Changing a minibinder against an archaeal HotDog domain protein

The target is a HotDog ACOT-type domain-containing protein from Archaea, possibly one domain of it.

Target sequence: MEPYSKEPVTLIEHIFPGDTNDHDTLFGGKLLSIMDKAGGISCSKFAHREFVTISIDTLKFISPARQGDLLEVTGKVVYTSTHTACSKVTALAVNKATWEKKKICEGYFFFVAIDSMMRPIPIPQFVVENDEEQIEWDKAKQIRTHMLNHKTD

Starting binder sequence: GSSSFFSFEALKDAVELSRAKGISSEVFAEALREFLLDDFSEEEAEREVEIMKRFWKVLSKEQ

Computed backbone of the complex, before any changes:
Amino acid sequence: MEPYSKEPVTLIEHIFPGDTNDHDTLFGGKLLSIMDKAGGISCSKFAHREFVTISIDTLKFISPARQGDLLEVTGKVVYTSTHTACSKVTALAVNKATWEKKKICEGYFFFVAIDSMMRPIPIPQFVVENDEEQIEWDKAKQIRTHMLNHKTD
Amino acid sequence: GSSSFFSFEALKDAVELSRAKGISSEVFAEALREFLLDDFSEEEAEREVEIMKRFWKVLSKEQ
């Protein structure tokens, strides 16, 4: 079963006053919600499935986004297993006066595909085709493999 | 023995996002089980799912 698309998905959002704290800094929960949306849609575009977010790992908060900036959030599937897709999600703040962009947050979002009965279902598998893809696949796999090194008795 | 794989923060974020989208704890549990079964035994996966269910219950009380 071949994937439908490896193309990233980009969402562009305004930062409104209701989305910021008293210091005009975007709420982290709002940012995470938008990142989850971009990640999930990238998985849906890749596999034509609905997805449930299961894990968010290696999340790096690099700098704040402020009121007046645009958010440019890009999700791209980098790894799959039988029922699981990993999307690397990157958020940029765009200064509207200069159109300069800065990375504000990045993370690896893991999703499981579900059918119309809300049951897990297999997905098309990601085939690595170049060195950049191999690097990201290996990183996502390493993140997943850490689960194998922790056991609960 | 070993501690749970999921960091509390990673699990908390994923649970909160799923709850906000209307995903039930039962759907989340089934998905988590399949996520884990690719690399863990059924027994190990069930143990982690039970930990998640307890966490979900705590979050439901924090309304």

All structures and effects on binding described here are computed, not measured, and may be mistaken.

Round 1 makes the change A10V in the binder's first helix, and it is predicted to be neutral. Ala10 only grazes the target's Ser55 and Ile56, and the larger valine still just brushes Ile56. Nearby, the binder's Phe6 and Leu17 lose some packing, while its Leu36 reaches the target's Leu148. Alanine stays.

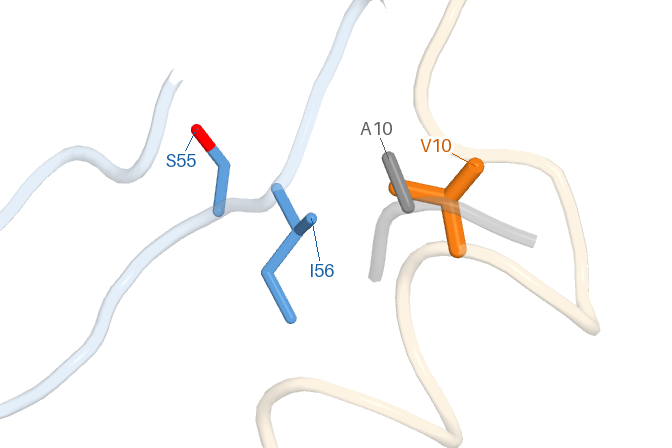
A10V beside the target's Ser55 and Ile56, with the old side chain in gray, the new one in orange and target residues in blue. Throughout, dashed lines are the polar contacts of just the one model drawn; a bond that most other predictions lack is treated as absent in the text.

Round 2 tries L17S, also in the first helix, and the design ranks worse. Leu17 lies against the target's Leu32, Ser33, Asp36 and Ile56. Serine gives up that packing for a hydrogen bond to Asp36, and the binder's Lys21 loses its hydrogen bond to the target's Thr53. A small polar group probably cannot make up for leaving this partly nonpolar surface uncovered.

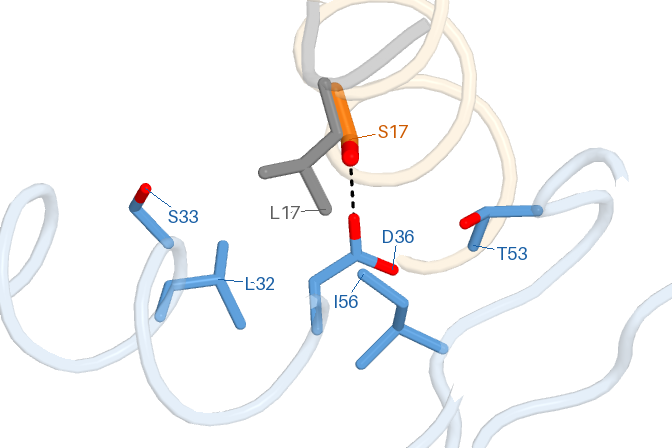
L17S with the target's Leu32, Ser33, Asp36, Thr53 and Ile56.

In round 3, A31V in the second helix gives a poorer predicted binder. Alanine and valine both touch the target's Val52, Ile54 and Val112, so the extra bulk finds no new partner, and the binder's Ile23 comes away from Val52. The site may already be snug, and beta-branched valine is also less suited to a helix than alanine.

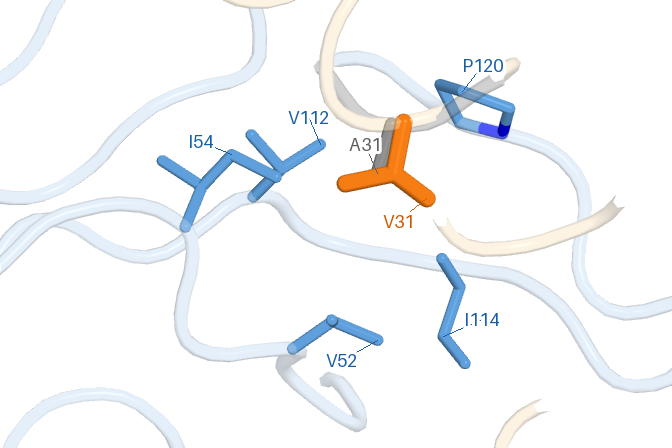
A31V among the target's Val52, Ile54, Val112, Ile114 and Pro120.

Round 4 combines L17I, F28M and A31L, and the predicted effect is negative. Ile17 keeps the target's Leu32 and Asp36 but not Ser33 or Ile56. Met28 rests on Ile54, as Phe28 does. Leu31 leaves Ile54 and extends to Ile114 and Pro120. Elsewhere, the binder's Asp39 gains a salt bridge to the target's Lys141 but leaves Leu148, and Lys21 loses its bond to Thr53. No single change can be blamed, and none is kept.

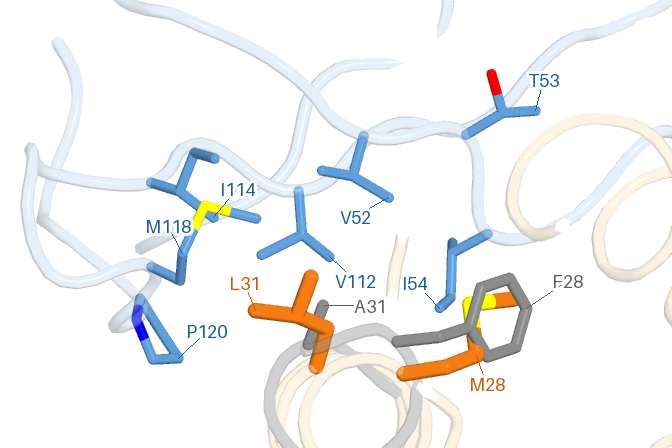
A31L and F28M near the target's Val52, Ile54, Val112, Ile114 and Pro120.

With L17R, round 5 ranks far worse. Arginine forms a salt bridge with the target's Asp36 and still touches Ser33, but loses leucine's contacts with Leu32 and Ile56. As with serine, a polar bond seems a poor trade for nonpolar packing, perhaps especially because the binder's Lys21 already pairs with Asp36.

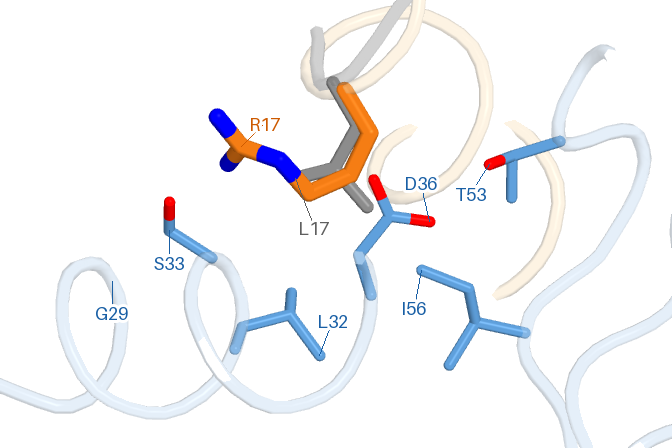
L17R facing the target's Leu32, Ser33, Asp36 and Ile56.

Round 6 makes D38E in the second helix, which is predicted to be beneficial. Asp38 hydrogen-bonds to the target's Ser81 and forms a salt bridge with Arg144. Glutamate keeps both, adds a hydrogen bond to the backbone of Thr82 and lies along Arg144. Its extra methylene probably lets the same charge reach further into this polar site. This becomes the best design so far.

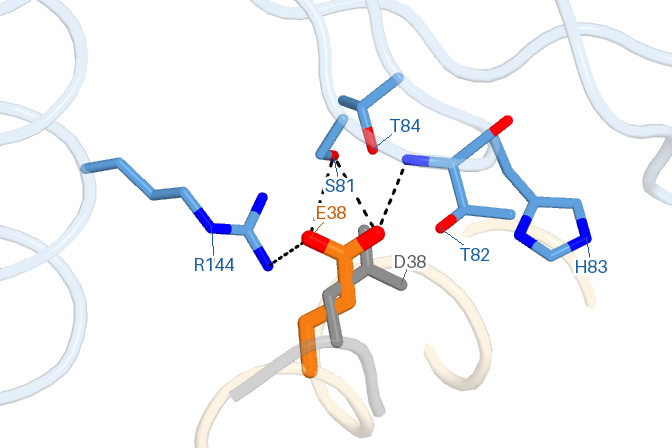
D38E with the target's Ser81, Thr82, His83 and Arg144.

Round 7 tests S18A in the first helix, and the ranking hardly moves. Ser18 hydrogen-bonds to the backbone of the target's Thr53, whereas alanine makes no lasting contact. The bond from the binder's Lys21 to Thr53 also goes. These bonds may contribute little, or alanine's preference for helices may offset their loss. Serine is retained.

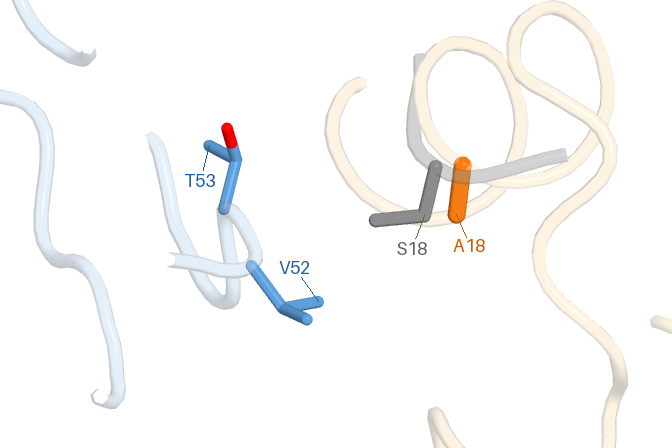
S18A next to the target's Val52 and Thr53.

Round 8 introduces F35Q in the second helix and yields a much poorer predicted binder. Phe35 sits among the target's Ile54, Thr84, Phe110, Val112, Arg144, Met147 and Leu148. Glutamine preserves only the backbone hydrogen bond to Arg144. The aromatic ring appears to anchor the binder in a largely hydrophobic pocket that a flexible, polar side chain cannot fill.

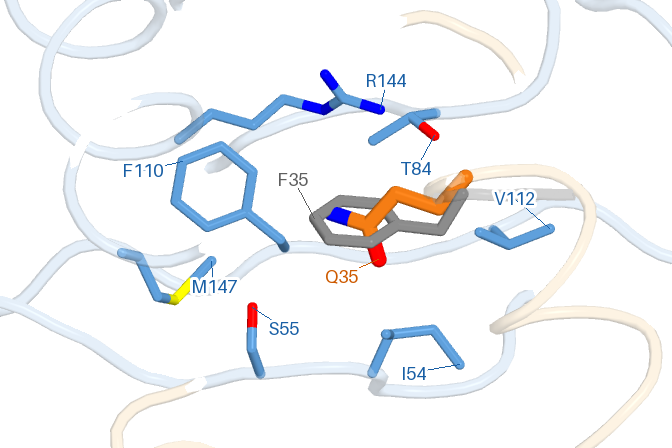
F35Q amid the target's Ile54, Thr84, Phe110, Val112, Arg144 and Met147.

D39W, in round 9, is predicted to be strongly deleterious. Asp39, at the end of the second helix, forms a salt bridge with the target's Arg144 and touches Leu148. The variant cannot be placed reliably on the target, so its contacts are unknown. Losing the charge and having to fit a large ring are both plausible causes.

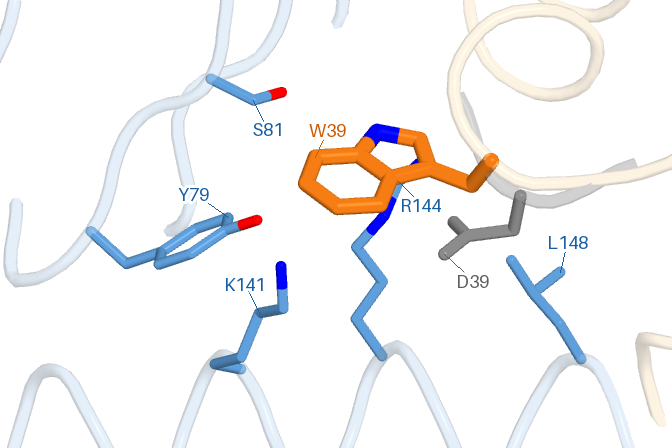
D39W laid onto the earlier design's pose, near the target's Lys141, Arg144 and Leu148.

Round 10 brings together S7D, E30D and E42P, and the result outperforms the best design so far in silico. In the N-terminal loop, Ser7 has no stable contact, while Asp7 meets the target's Met147 and His150 and makes a backbone hydrogen bond with Met147, despite lying near the like-charged Asp57. The binder's Phe5 also gains a backbone bond with His150. Position 30, in the second helix, touches the target's Pro120 before and after, and position 42, in the third, has no steady partner either way. A better-seated loop could explain the gain, but the changes are not tested separately. All three are carried forward.

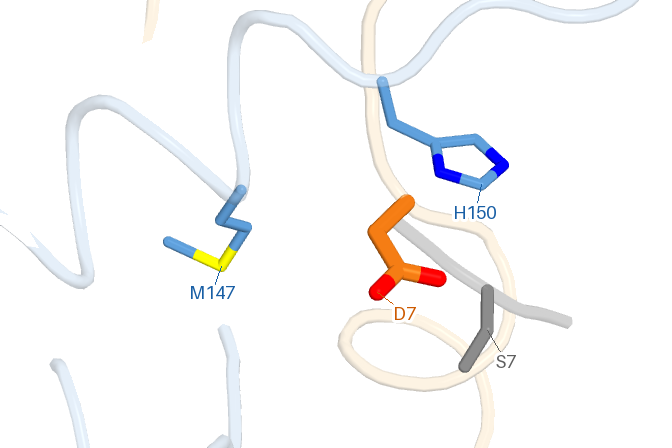
S7D beside the target's Met147 and His150.

Round 11 changes the binder's second helix with L32K, and the predicted effect is strongly negative. The binder's Leu32 rests on the target's Ile54. Lysine keeps that contact and adds a hydrogen bond to the Ile54 backbone, but the binder's Phe5 and Phe6 lose their links to His150 and Leu148, respectively. Placing a charge in such nonpolar surroundings probably costs more than the new bond returns.

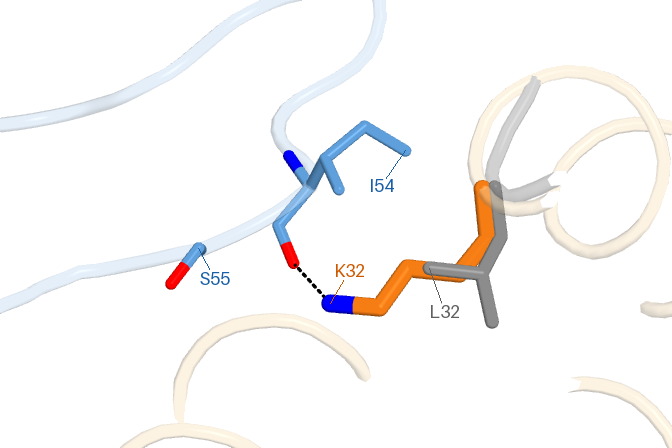
L32K against the target's Ile54 and Ser55.

In round 12, K21P, L36R and E38D together rank far worse, and no dependable bound arrangement emerges. Before the changes, Lys21 bonds to the target's Asp36 and Thr53, the binder's Leu36 skims Leu148, and Glu38 engages Ser81, Thr82, His83 and Arg144. Proline removes a charge and may distort the first helix, arginine brings positive charge toward Arg144, and aspartate undoes round 6. Their separate shares are unknown.

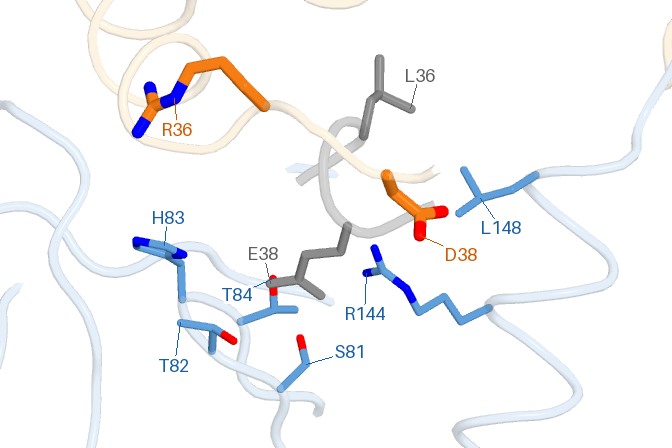
E38D and L36R laid onto the earlier design's pose, with the target's Ser81, Thr82, His83, Arg144 and Leu148.

Round 13 applies S4G, F28L and L36E, and the variant underperforms badly in silico. Again its position on the target is uncertain. In the best design so far, Ser4 brushes the target's His150, Lys151 and Thr152, Phe28 covers Val52 and Ile54, and Leu36 lightly touches Leu148. Shrinking the ring or adding a charge could upset the packing, including the binder's own core. Both this round and the previous one put a charge at binder position 36, but neither isolates it.

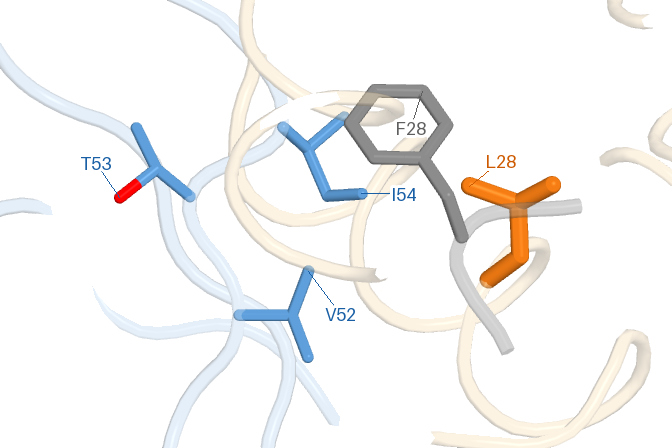
F28L laid onto the earlier design's pose, by the target's Val52, Thr53 and Ile54.

Round 14 tries L17H, which proves a far poorer predicted binder. Histidine touches the target's Ser33 and Asp36 but loses Leu32. A backbone hydrogen bond between the binder's Ala10 and the target's Ile56 also disappears, as does Lys21's bond to Thr53. Serine, arginine and histidine all give up the target's Leu32, suggesting that this position needs nonpolar bulk to cover it.

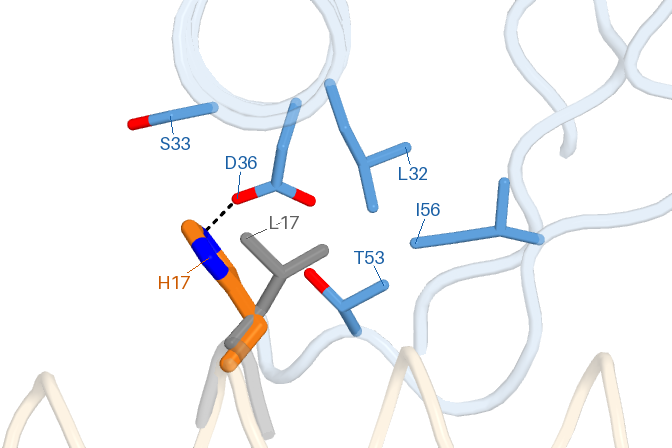
L17H with the target's Leu32, Ser33, Asp36, Thr53 and Ile56.

Round 15 makes A14G in the first helix, and the design ranks better. Ala14 presses on the target's Thr53 and Ile54, whereas glycine only skims that strand. The binder's Asp13 and Leu17 now reach Ile56 and its Phe6 reaches Ser55, although contacts from Asp13 to Leu32, Leu17 to Ser33 and Ala31 to Ile54 are lost. Glycine usually destabilizes a helix, but removing the methyl may let this one settle differently against the strand. This is now the best design so far.

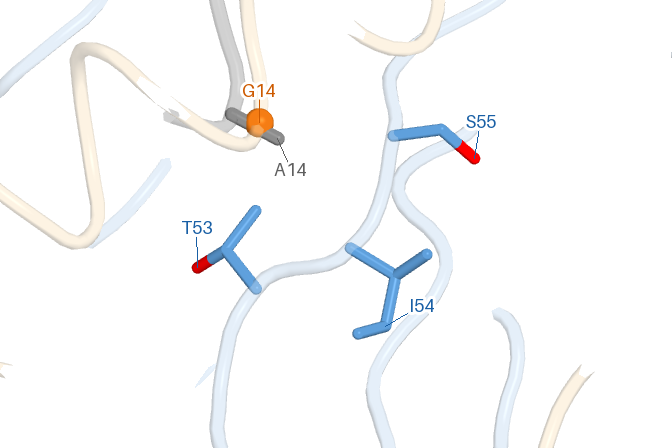
A14G over the target's Thr53, Ile54 and Ser55.

For V27I, in round 16, the predicted effect is negligible. At this position early in the second helix, valine and isoleucine both lean on the target's Met118, and the added carbon finds nothing new. Valine stays.

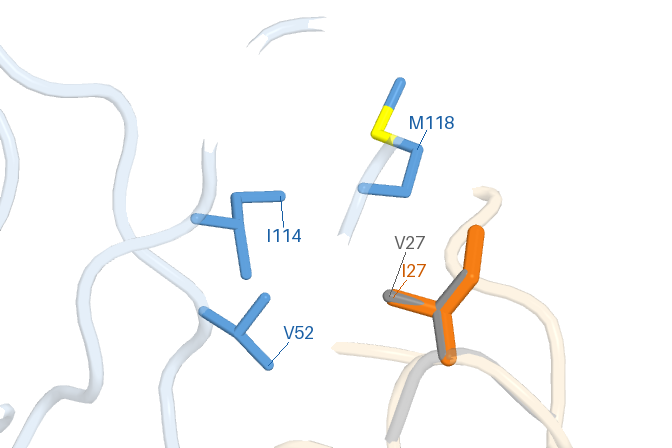
V27I near the target's Val52, Ile114 and Met118.

Round 17 tests E50A in the third helix, and it ranks about the same. Neither side chain has a steady contact with the target, which fits the result. A backbone hydrogen bond appears between the binder's Phe5 and the target's Asn149 without evident benefit, and the change is not kept.

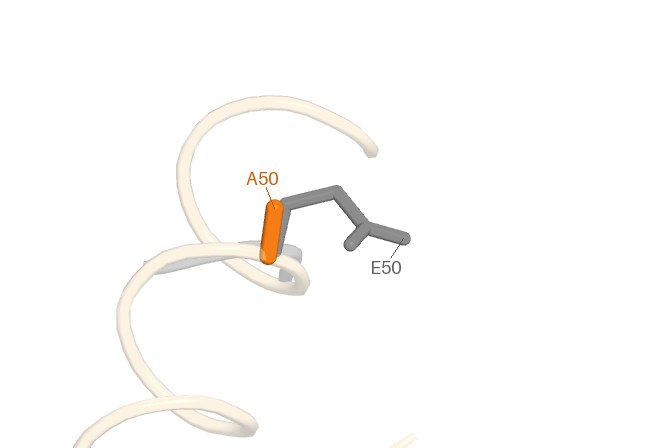
E50A, with no target residue close enough to be drawn.

Round 18 makes V15F in the first helix, which is predicted to be deleterious. Valine and phenylalanine each make only glancing contact with the target's Ile54, so the contacts do not explain the drop. The ring might crowd the binder's own core.

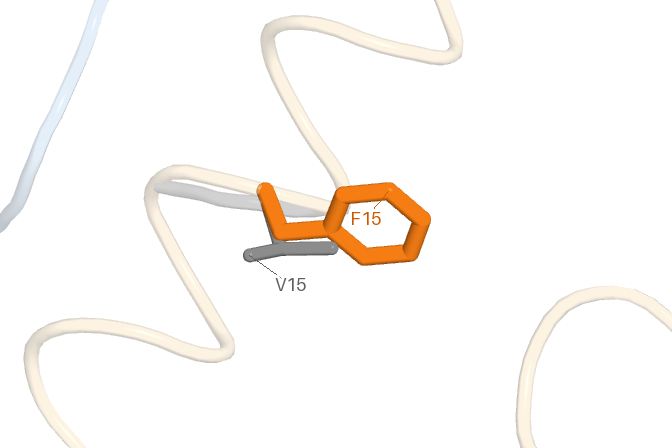
V15F, with no target residue near enough to be shown.

The best design overall is the one from round 15, carrying S7D, A14G, E30D, D38E and E42P. It ranks far better than the start, and its interface is predicted with confidence.

Final binder sequence: GSSSFFDFEALKDGVELSRAKGISSEVFADALREFLLEDFSPEEAEREVEIMKRFWKVLSKEQ

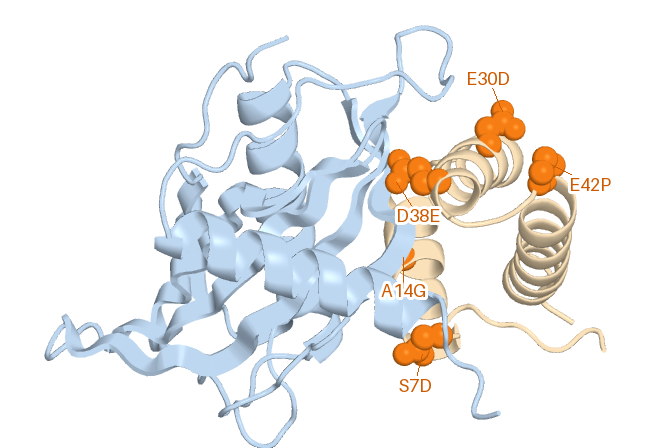
The whole final complex, with the target in pale blue, the binder in pale orange and the side chains that differ from the start as orange spheres.

For this target, the predictions favor a hydrophobic center with well-placed charges around it. The binder's Phe35 supplies an aromatic ring for the pocket around the target's Ile54, Phe110, Val112 and Met147. The binder's Leu32 and Phe28 cover Ile54, and its Leu17 covers the target's Leu32 and Ile56. Small residues are favored where the helices come close to the target: glycine at binder position 14 and alanine at 31.

At the edge, the predictions favor acidic residues facing the target's Arg144, with Asp39 retained and glutamate at 38 long enough to reach Ser81 and the Thr82 backbone too. The binder's Lys21 pairs with the target's Asp36, and its N-terminal loop lies along Met147 to His150, though neither feature is tested alone. Binder positions 10, 18, 27 and 50 tolerate the modest changes tried. The predictions argue against polar or charged side chains at 17, 32 and 35, even when they add a hydrogen bond or salt bridge, and against extra bulk at 15, 31 and 39.